The target is a DUF4255 domain-containing protein from Verrucomicrobiota.

Target sequence: MTFSEFYQLLESHPDHGITLTLPDQTQAPSHFHITEVASISKAFLDCGGRQHSENSCVLQIWVADDFDHRIKARKLIKILTKARALFVSEDIPVEFEHEAPVLTRLPIETHIVDKDVIIFTLHSKEADCLAKDLCLPKRDFSLPDIPSRSSIAARR

Starting minibinder sequence: SVSEEEMTPEERELLEELRERIFEVMRERGFSEERAEEYFEEMKKPYLIFLEVYRKNNAPIEALEEKVDGFVRDFRLLLDEGEDFF

This is the structural model for those sequences.
Amino acid sequence: MTFSEFYQLLESHPDHGITLTLPDQTQAPSHFHITEVASISKAFLDCGGRQHSENSCVLQIWVADDFDHRIKARKLIKILTKARALFVSEDIPVEFEHEAPVLTRLPIETHIVDKDVIIFTLHSKEADCLAKDLCLPKRDFSLPDIPSRSSIAARR
Amino acid sequence: SVSEEEMTPEERELLEELRERIFEVMRERGFSEERAEEYFEEMKKPYLIFLEVYRKNNAPIEALEEKVDGFVRDFRLLLDEGEDFF
Repeated sequence: MTFSEFYQLLESHPDHGITLTLPDQTQAPSHFHITEVASISKAFLDCGGRQHSENSCVLQIWVADDFDHRIKARKLIKILTKARALFVSEDIPVEFEHEAPVLTRLPIETHIVDKDVIIFTLHSKEADCLAKDLCLPKRDFSLPDIPSRSSIAARR
Repeated sequence: SVSEEEMTPEERELLEELRERIFEVMRERGFSEERAEEYFEEMKKPYLIFLEVYRKNNAPIEALEEKVDGFVRDFRLLLDEGEDFF
């Protein structure tokens, strides 16, 4: 889901609450706040030496002891509108950043608009080799080692 | 962020276009020029933030032009909703 799509969805339902379903199928605490909107750029080389770049909008969520707090889409719209100055392109994915137990950035997999709440289902990024023909481990003529030894070649 | 004295002539021209369009929006709604100046000073802040992003990305001038259009659109929307985002 891109920033543009996310913003338009929120504009269509400004009085809806927001819930986040985590990859373990639990919900983030309903009294979460948005503490940061970040423009994140990742430039990397894959195992075949090809250069890649990714850009994303990252919303950091935070939970305090104000248990009655409930964010509505209208609040997110205001936050995102102020953050537009950070982005040249709005055709970039939106991700949530959550620390429980470790700080993790989670893309939006799907969403459902219910009567009074938009439910975003988040998923964990899958590690993958973008050049599998060059990254997959190459078996030597030696027998595989004791299970506790590390392989020399990359996996997957 | 970029300061006003560091802007190029093109960047200054687009900031002046932003000012003119904010004043037009405010005039359409019966606001004073004094009030329009206050709102422009608040809108100058996101413009200066974007100039830093724009330069860092080596973006073409068209990206800055499109961003000014977007800022005016967002300003019009927020003002009509009675929201004070600044």

All structures and changes in binding described here were predicted by computation, and none was measured.

## Design 1

With p.Ala59Leu and p.Lys67Val in the starting binder, predicted affinity was much lower. The binder could no longer be placed reliably on the target. Its loop residue Ala59 had only grazed target Val88, but Lys67, in helix 3, had hydrogen-bonded to the backbone of target Arg84 and Phe87. A valine side chain cannot donate such bonds, a plausible cause, although Leu59 may have contributed. Neither replacement was kept.

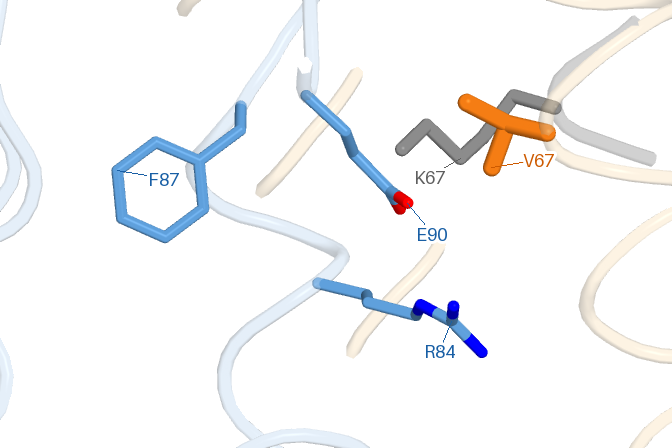
The p.Lys67Val replacement is laid onto the earlier pose near target Arg84, Phe87 and Glu90, with the old side chain gray, the new one orange and target residues blue. Dashes in these pictures mark polar contacts in a single prediction; the text follows the consensus of the predictions, so the two can differ.

## Design 2

The pair p.Pro46Ile and p.Phe85Val also gave much lower predicted affinity. In the starting binder, Pro46 in helix 2 had lightly touched target Ala85, and Phe85, in the loop after helix 3, had made a backbone hydrogen bond to target Lys82. Valine retains the backbone groups for that bond, so the old contacts did not explain why no dependable complex emerged. Both replacements were dropped.

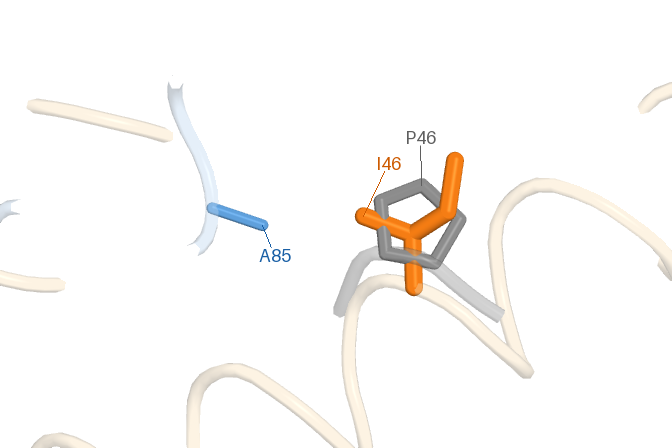
The p.Pro46Ile replacement is overlaid on the earlier pose beside target Ala85.

## Design 3

Combining p.Phe50Tyr with p.Phe85Leu lowered predicted affinity sharply. Binder Phe50, in helix 2, had rested against target Ala85 and Val88. Tyrosine adds a hydroxyl that may be costly to bury among such nonpolar side chains. However, the binding arrangement became uncertain and position 85 had changed too, so this remained an inference. The starting binder was still the best design so far.

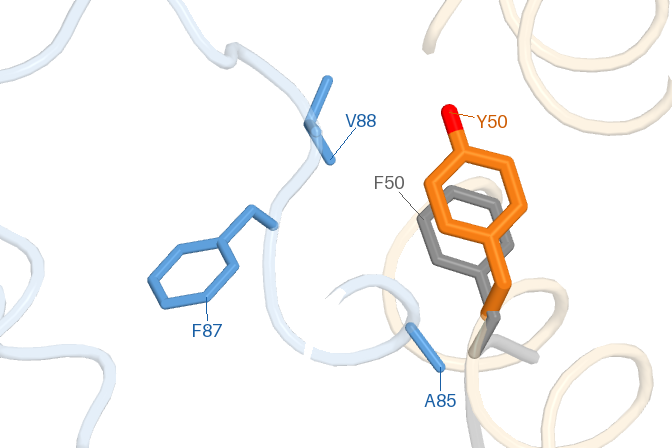
The p.Phe50Tyr replacement is shown with target Ala85, Phe87 and Val88.

## Design 4

For p.Pro46Arg with p.Lys67Tyr, predicted affinity was far lower. The modelled complex was too uncertain to read new contacts from. Arginine brought a charge to a binder position beside nonpolar target Ala85, while tyrosine removed the lysine amino group suited to bonding with the backbone of target Arg84 and Phe87. Either could have been harmful, and neither was retained.

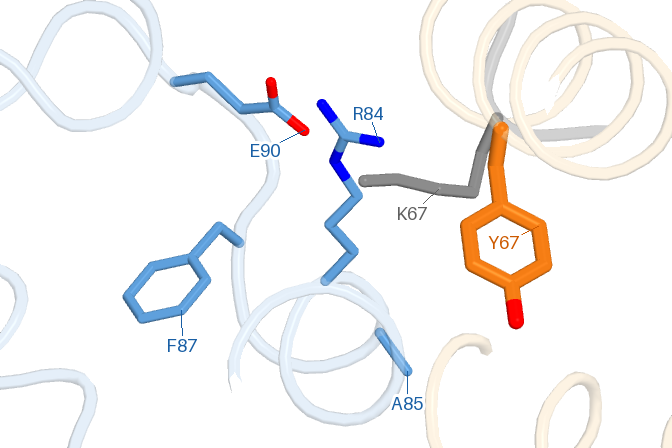
The p.Lys67Tyr replacement is superimposed on the earlier pose near target Arg84, Ala85, Phe87 and Glu90.

## Design 5

The replacements p.Pro46Leu and p.Phe85Ile gave higher predicted affinity. Where proline had scarcely reached target Ala85, binder Leu46 lay against both Ala85 and Lys82. Binder Ile85 lacked the earlier backbone bond and only brushed target Lys78 and Lys82, but its neighbor Phe86 gained contact with that same Lys82.

Leucine may have helped by covering the alanine and the hydrocarbon part of the lysine. Since the similar pair in design 2 had fared poorly, shape probably mattered as well as hydrophobicity. Both replacements were carried forward in the new best design so far.

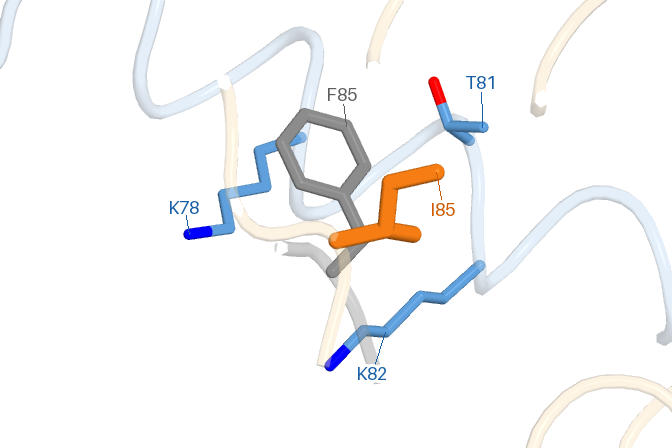
The p.Phe85Ile replacement appears with target Lys78, Thr81 and Lys82.

## Design 6

Predicted affinity was higher again after p.Leu14Val and p.Glu81Leu. Binder position 14, in helix 1, made no lasting target contact with either side chain. In helix 3, Glu81 had formed a salt bridge with target Arg74, whereas Leu81 nestled against target Pro14 and Arg74 and hydrogen-bonded to the arginine through its backbone. Elsewhere, binder Val53, Ala59 and Lys67 gained contact with target Phe87, Val88 and Arg84, respectively.

An exposed salt bridge can be worth less than buried nonpolar surface, which may explain the gain, though an indirect effect of Val14 was not excluded. This became the best design so far.

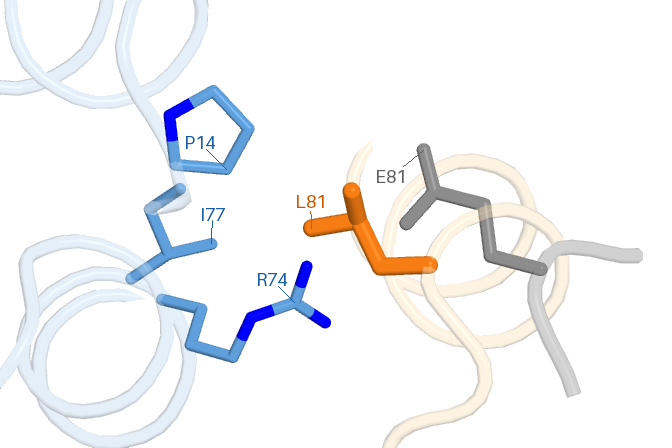
The p.Glu81Leu replacement is shown among target Pro14, Arg74 and Ile77.

## Design 7

Introducing p.Arg73Ser and p.Glu83Lys made predicted affinity much lower. No trustworthy placement of the binder remained. Its Arg73, in helix 3, had sat near the like charge of target Arg84, so serine might have relieved repulsion. Its loop residue Glu83, however, had leaned on target Arg74 and formed a salt bridge with it. Reversing that charge was the likelier problem. The pair was discarded.

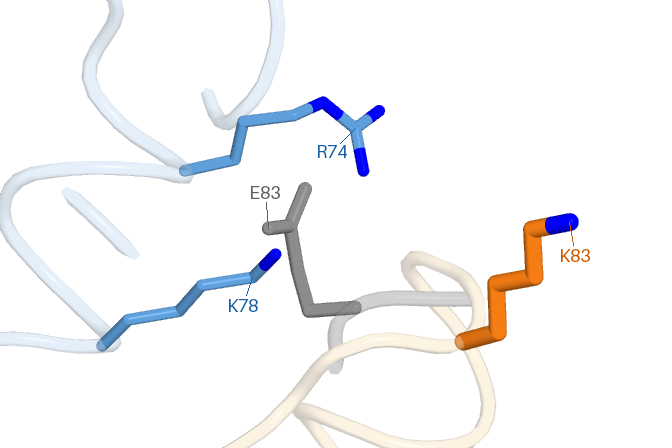
The p.Glu83Lys replacement is drawn with target Arg74 and Lys78.

## Design 8

With p.Lys67His and p.Ile85Glu, predicted affinity fell far below that of the best design so far. The model found no convincing complex. Binder Lys67 had been lying along target Arg84, bonding to the backbone of Arg84 and Phe87, and forming a salt bridge with Glu90. Histidine, shorter and mostly neutral, was unlikely to do all this. Glutamate at binder position 85 might have suited nearby target Lys78 and Lys82, but no benefit was evident. Neither replacement was kept.

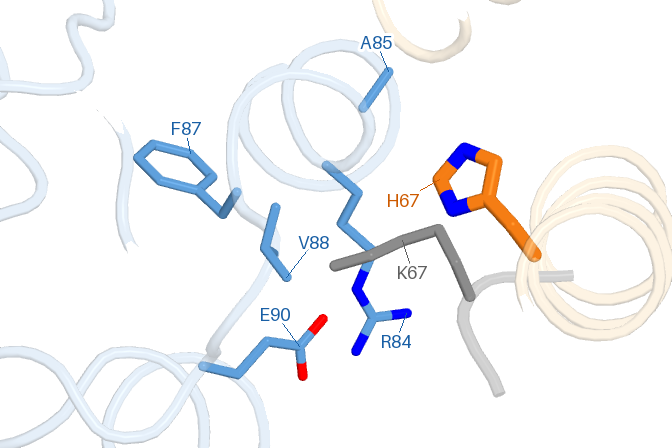
The p.Lys67His replacement is shown with target Arg84, Ala85, Phe87, Val88 and Glu90.

## Design 9

The combination of p.Tyr54Ala and p.Gly70Leu yielded higher predicted affinity. In binder helix 2, Tyr54 had no stable target contact, and Ala54 just reached target Val88. In helix 3, Leu70 settled against target Arg84, which glycine had hardly touched. Leucine can cover an arginine's hydrocarbon stem and favors a helix more than glycine does, so either property may have helped.

Binder Ile85 gained a backbone bond to target Lys82, while Lys67 came near the like charge of target Arg84. Binder Val53, Ala59 and Phe71 lost contact with target Phe87, Val88 and Arg84, respectively. Both replacements entered the best design so far.

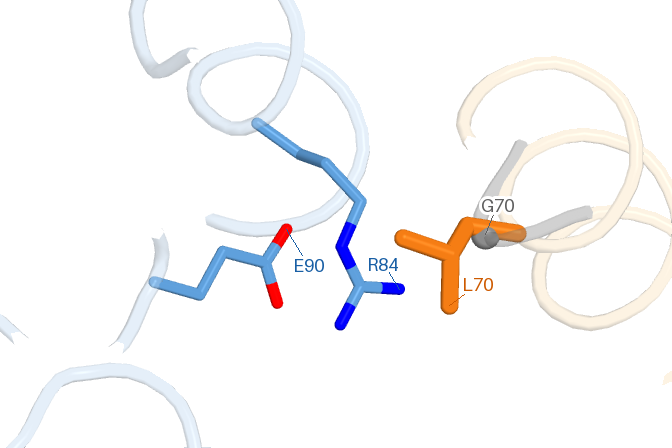
The p.Gly70Leu replacement appears beside target Arg84 and Glu90.

## Design 10

After p.Ile49Ala and p.Phe86Gln, predicted affinity was about the same. Binder Ile49, in helix 2, had pressed against target Ala85, which the smaller alanine only skimmed, and binder Leu46 also lost contact there. At the binder's end, Gln86 made a backbone bond to target Lys82 in place of phenylalanine's faint contacts with Lys78 and Lys82, while binder Ile85 lost its own bond. These contacts were either modest in value or offset each other. The pair was not adopted.

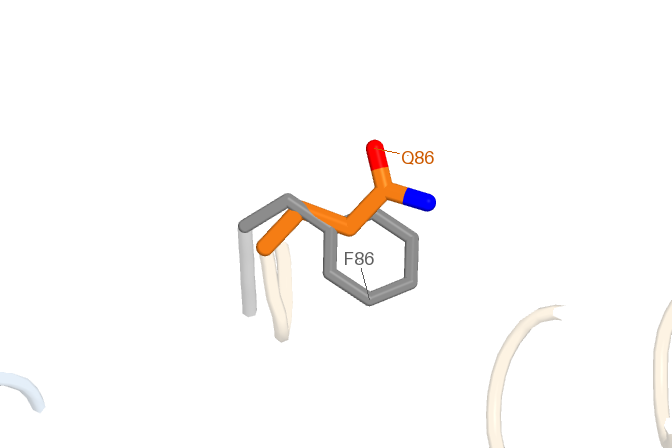
The p.Phe86Gln replacement is shown with no target residue close enough to be drawn.

## Design 11

Predicted affinity was much lower with p.Leu70Ala and p.Glu83Arg. Binder Ala70 still contacted target Arg84, but Arg83 lost both the close contact and the salt bridge that glutamate had made with target Arg74. The backbone bond from binder Ile85 to target Lys82 also disappeared. Together with design 7, this suggested that a positive charge at position 83 was unfavorable, although the smaller side chain at 70 may have added to the loss. Both replacements were set aside.

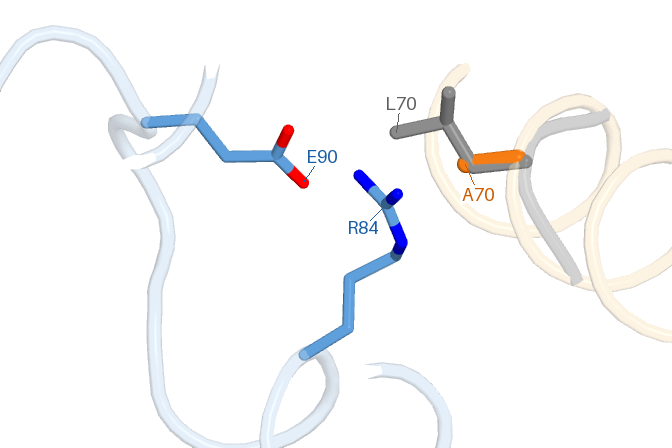
The p.Leu70Ala replacement is drawn beside target Arg84 and Glu90.

## Design 12

Two aromatic replacements, p.Asn57Phe and p.Phe71Tyr, left predicted affinity far lower. Binder Phe57, in helix 2, touched target Val88 as asparagine had. Tyr71, in helix 3, kept phenylalanine's contact with target Ala85 and added a hydrogen bond to its backbone. Binder Leu78 and Phe86 gained contact with target Ile77 and Lys82, while binder Leu46 and Leu77 parted from target Ala85 and Tyr7.

The added bulk may have shifted the binder, but the contacts did not clearly account for so large a loss. The best design so far was unchanged.

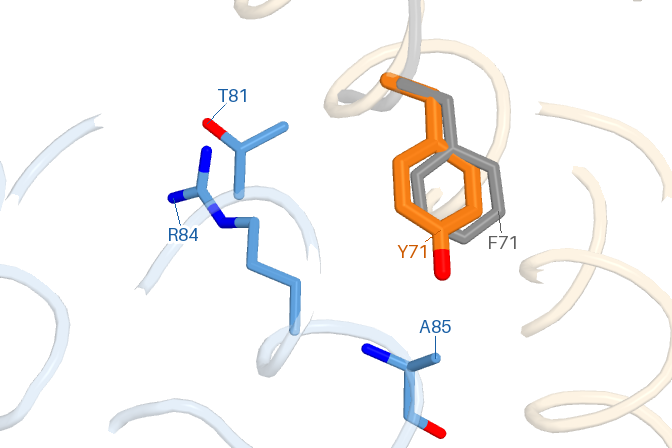
The p.Phe71Tyr replacement is shown with target Thr81, Arg84 and Ala85.

## Design 13

When p.Leu46Tyr was paired with p.Leu77Ser, predicted affinity dropped steeply. Binder Tyr46 preserved the contacts with target Lys82 and Ala85. In helix 3, Leu77 had covered target Tyr7 and Glu11, whereas serine only grazed Glu11. Binder Asp74 came near the like charge of that glutamate, and binder Leu78 and Ile85 lost their interactions with target Lys78 and Lys82. Removing nonpolar cover at position 77 seemed the more direct explanation. Neither replacement was carried forward.

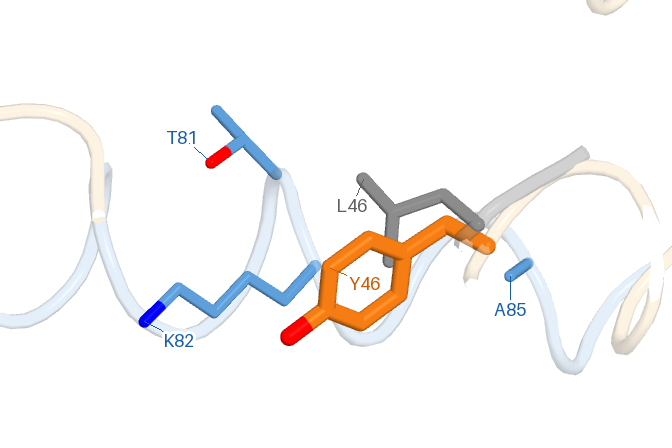
The p.Leu46Tyr replacement appears with target Thr81, Lys82 and Ala85.

## Design 14

The pair p.Leu77Asp and p.Ile85Phe produced much lower predicted affinity. Binder Asp77 gave up leucine's contacts with target Tyr7 and Glu11 and put a negative charge near the latter. Binder Phe85 lost the backbone bond to target Lys82, only brushing Lys78, Thr81 and Lys82. Binder Lys67 and Leu78 also stopped resting on target Arg84 and Lys78. As with serine, a short polar side chain seemed ill suited to position 77, and the pair was rejected.

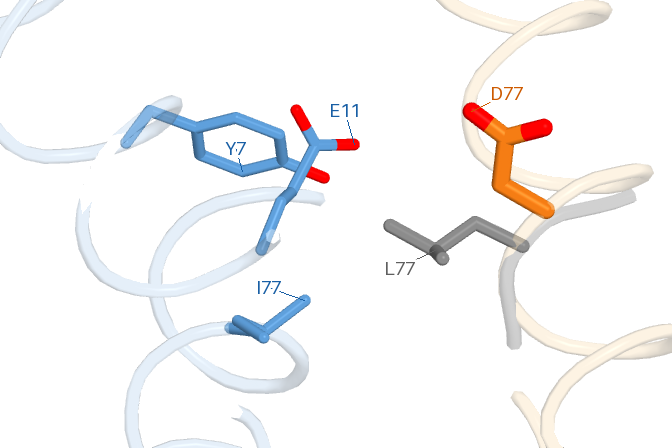
The p.Leu77Asp replacement is shown near target Tyr7, Glu11 and Ile77.

## Design 15

With p.Leu70Met and p.Phe86Gln, predicted affinity was essentially unchanged. Binder Met70 maintained contact with target Arg84 and also reached Glu90, while Gln86 again made a backbone bond to target Lys82. Methionine, long and nonpolar, apparently could stand in for leucine. The added contacts brought no clear advantage, so the best design so far was retained.

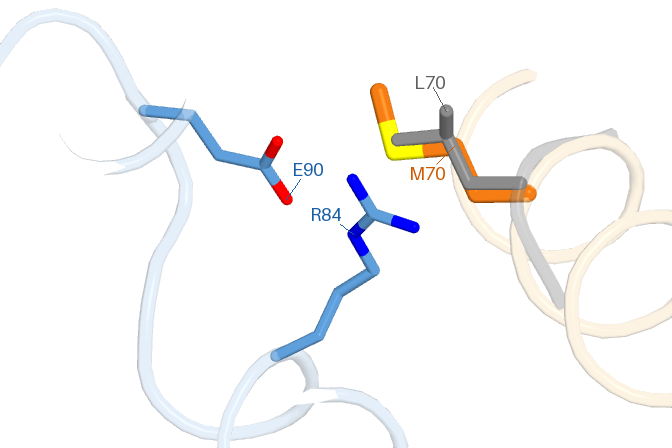
The p.Leu70Met replacement is drawn with target Arg84 and Glu90.

## Design 16

Restoring two starting residues through p.Leu70Gly and p.Ile85Phe gave lower predicted affinity. Binder Gly70 had no persistent target contact where leucine had met target Arg84. Binder Phe85 kept the backbone bond to target Lys82, and Phe86 gained one to Lys78, which pointed to position 70 as the likelier source of the decline. The loss was smaller than in design 14, which shared p.Ile85Phe, suggesting that Asp77 had been more damaging than Gly70. Neither replacement was kept.

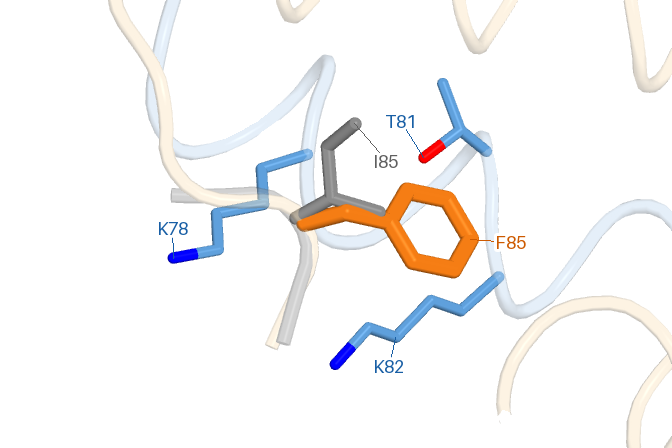
The p.Ile85Phe replacement appears with target Lys78, Thr81 and Lys82.

## Design 17

Predicted affinity was far lower for p.Phe71Leu with p.Leu78Lys. The binder's position could not be established with confidence. In its helix 3, Phe71 had lain against target Ala85, and Leu78 against target Lys78 and Thr81. Leucine at 71 may have filled less space, while lysine at 78 would have brought a positive charge toward a target lysine. Their effects could not be separated, and both were dropped.

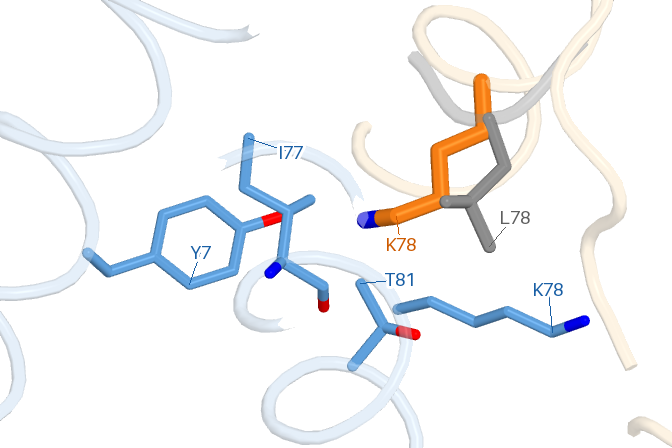
The p.Leu78Lys replacement is laid onto the earlier pose near target Tyr7, Ile77, Lys78 and Thr81.

## Design 18

The replacements p.Lys67Ile and p.Ile85Val resulted in much lower predicted affinity. Again, no reliable complex formed in the model. Isoleucine at binder position 67 could supply neither the hydrogen bonds to the backbone of target Arg84 and Phe87 nor the salt bridge with Glu90. Valine at 85 could in principle retain the backbone bond to target Lys82, though it had also accompanied the loss in design 2. The pair was not kept.

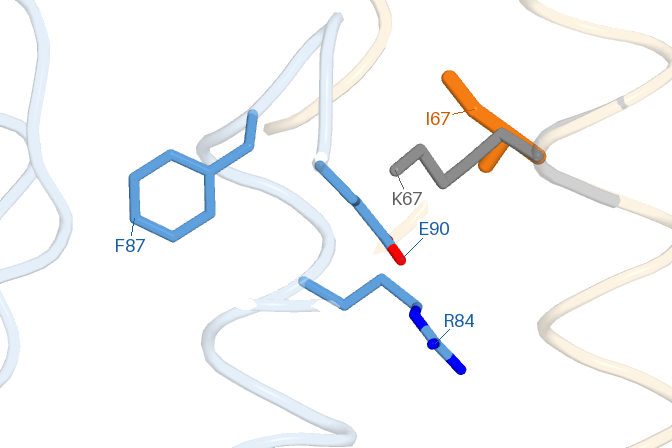
The p.Lys67Ile replacement is overlaid on the earlier pose near target Arg84, Phe87 and Glu90.

## The final design and the target's preferences

The best design overall was design 9, carrying p.Leu14Val, p.Pro46Leu, p.Tyr54Ala, p.Gly70Leu, p.Glu81Leu and p.Phe85Ile. Its predicted affinity was much higher than that of the starting binder, and its interface was modelled with confidence.

Final sequence: SVSEEEMTPEEREVLEELRERIFEVMRERGFSEERAEEYFEEMKKLYLIFLEVARKNNAPIEALEEKVDLFVRDFRLLLDLGEDIF

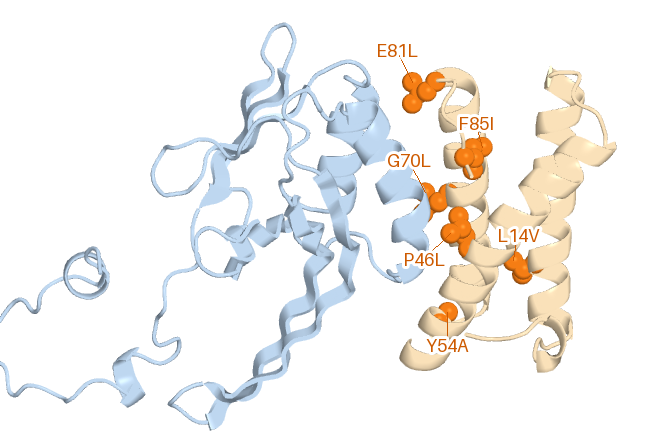
The whole final complex is shown with the target pale blue, the binder pale orange and side chains that differ from the start as orange spheres.

Because replacements always came in pairs, preferences at single positions remained inferences. The predictions favored nonpolar cover over target Ala85 to Val88, supplied by binder Leu46, Ile49, Phe50, Val53 and Phe71, with Asn57 at the edge. They also favored leucines along helix 3: position 70 against target Arg84, 77 against Tyr7 and Glu11, 78 against Lys78 and Thr81, and 81 against Pro14, Arg74 and Ile77. Methionine appeared acceptable at 70.

Among polar contacts, the predictions favored binder Lys67, bonding to the target backbone and Glu90, and Glu83, paired with target Arg74. Binder Asp74, never varied, bonded to target Tyr7 and Arg84, while binder Arg73 paired with target Glu11. Binder Asp84 and Ile85 used their backbones to hold target Lys78 and Lys82. Positions 49 and 86 seemed more forgiving.

The predictions argued against replacing Lys67, placing a positive charge at 78 or 83, putting a short polar residue at 77, or introducing tyrosine at 50 or 71. Overall, they favored well-fitted nonpolar side chains around a few preserved charged contacts.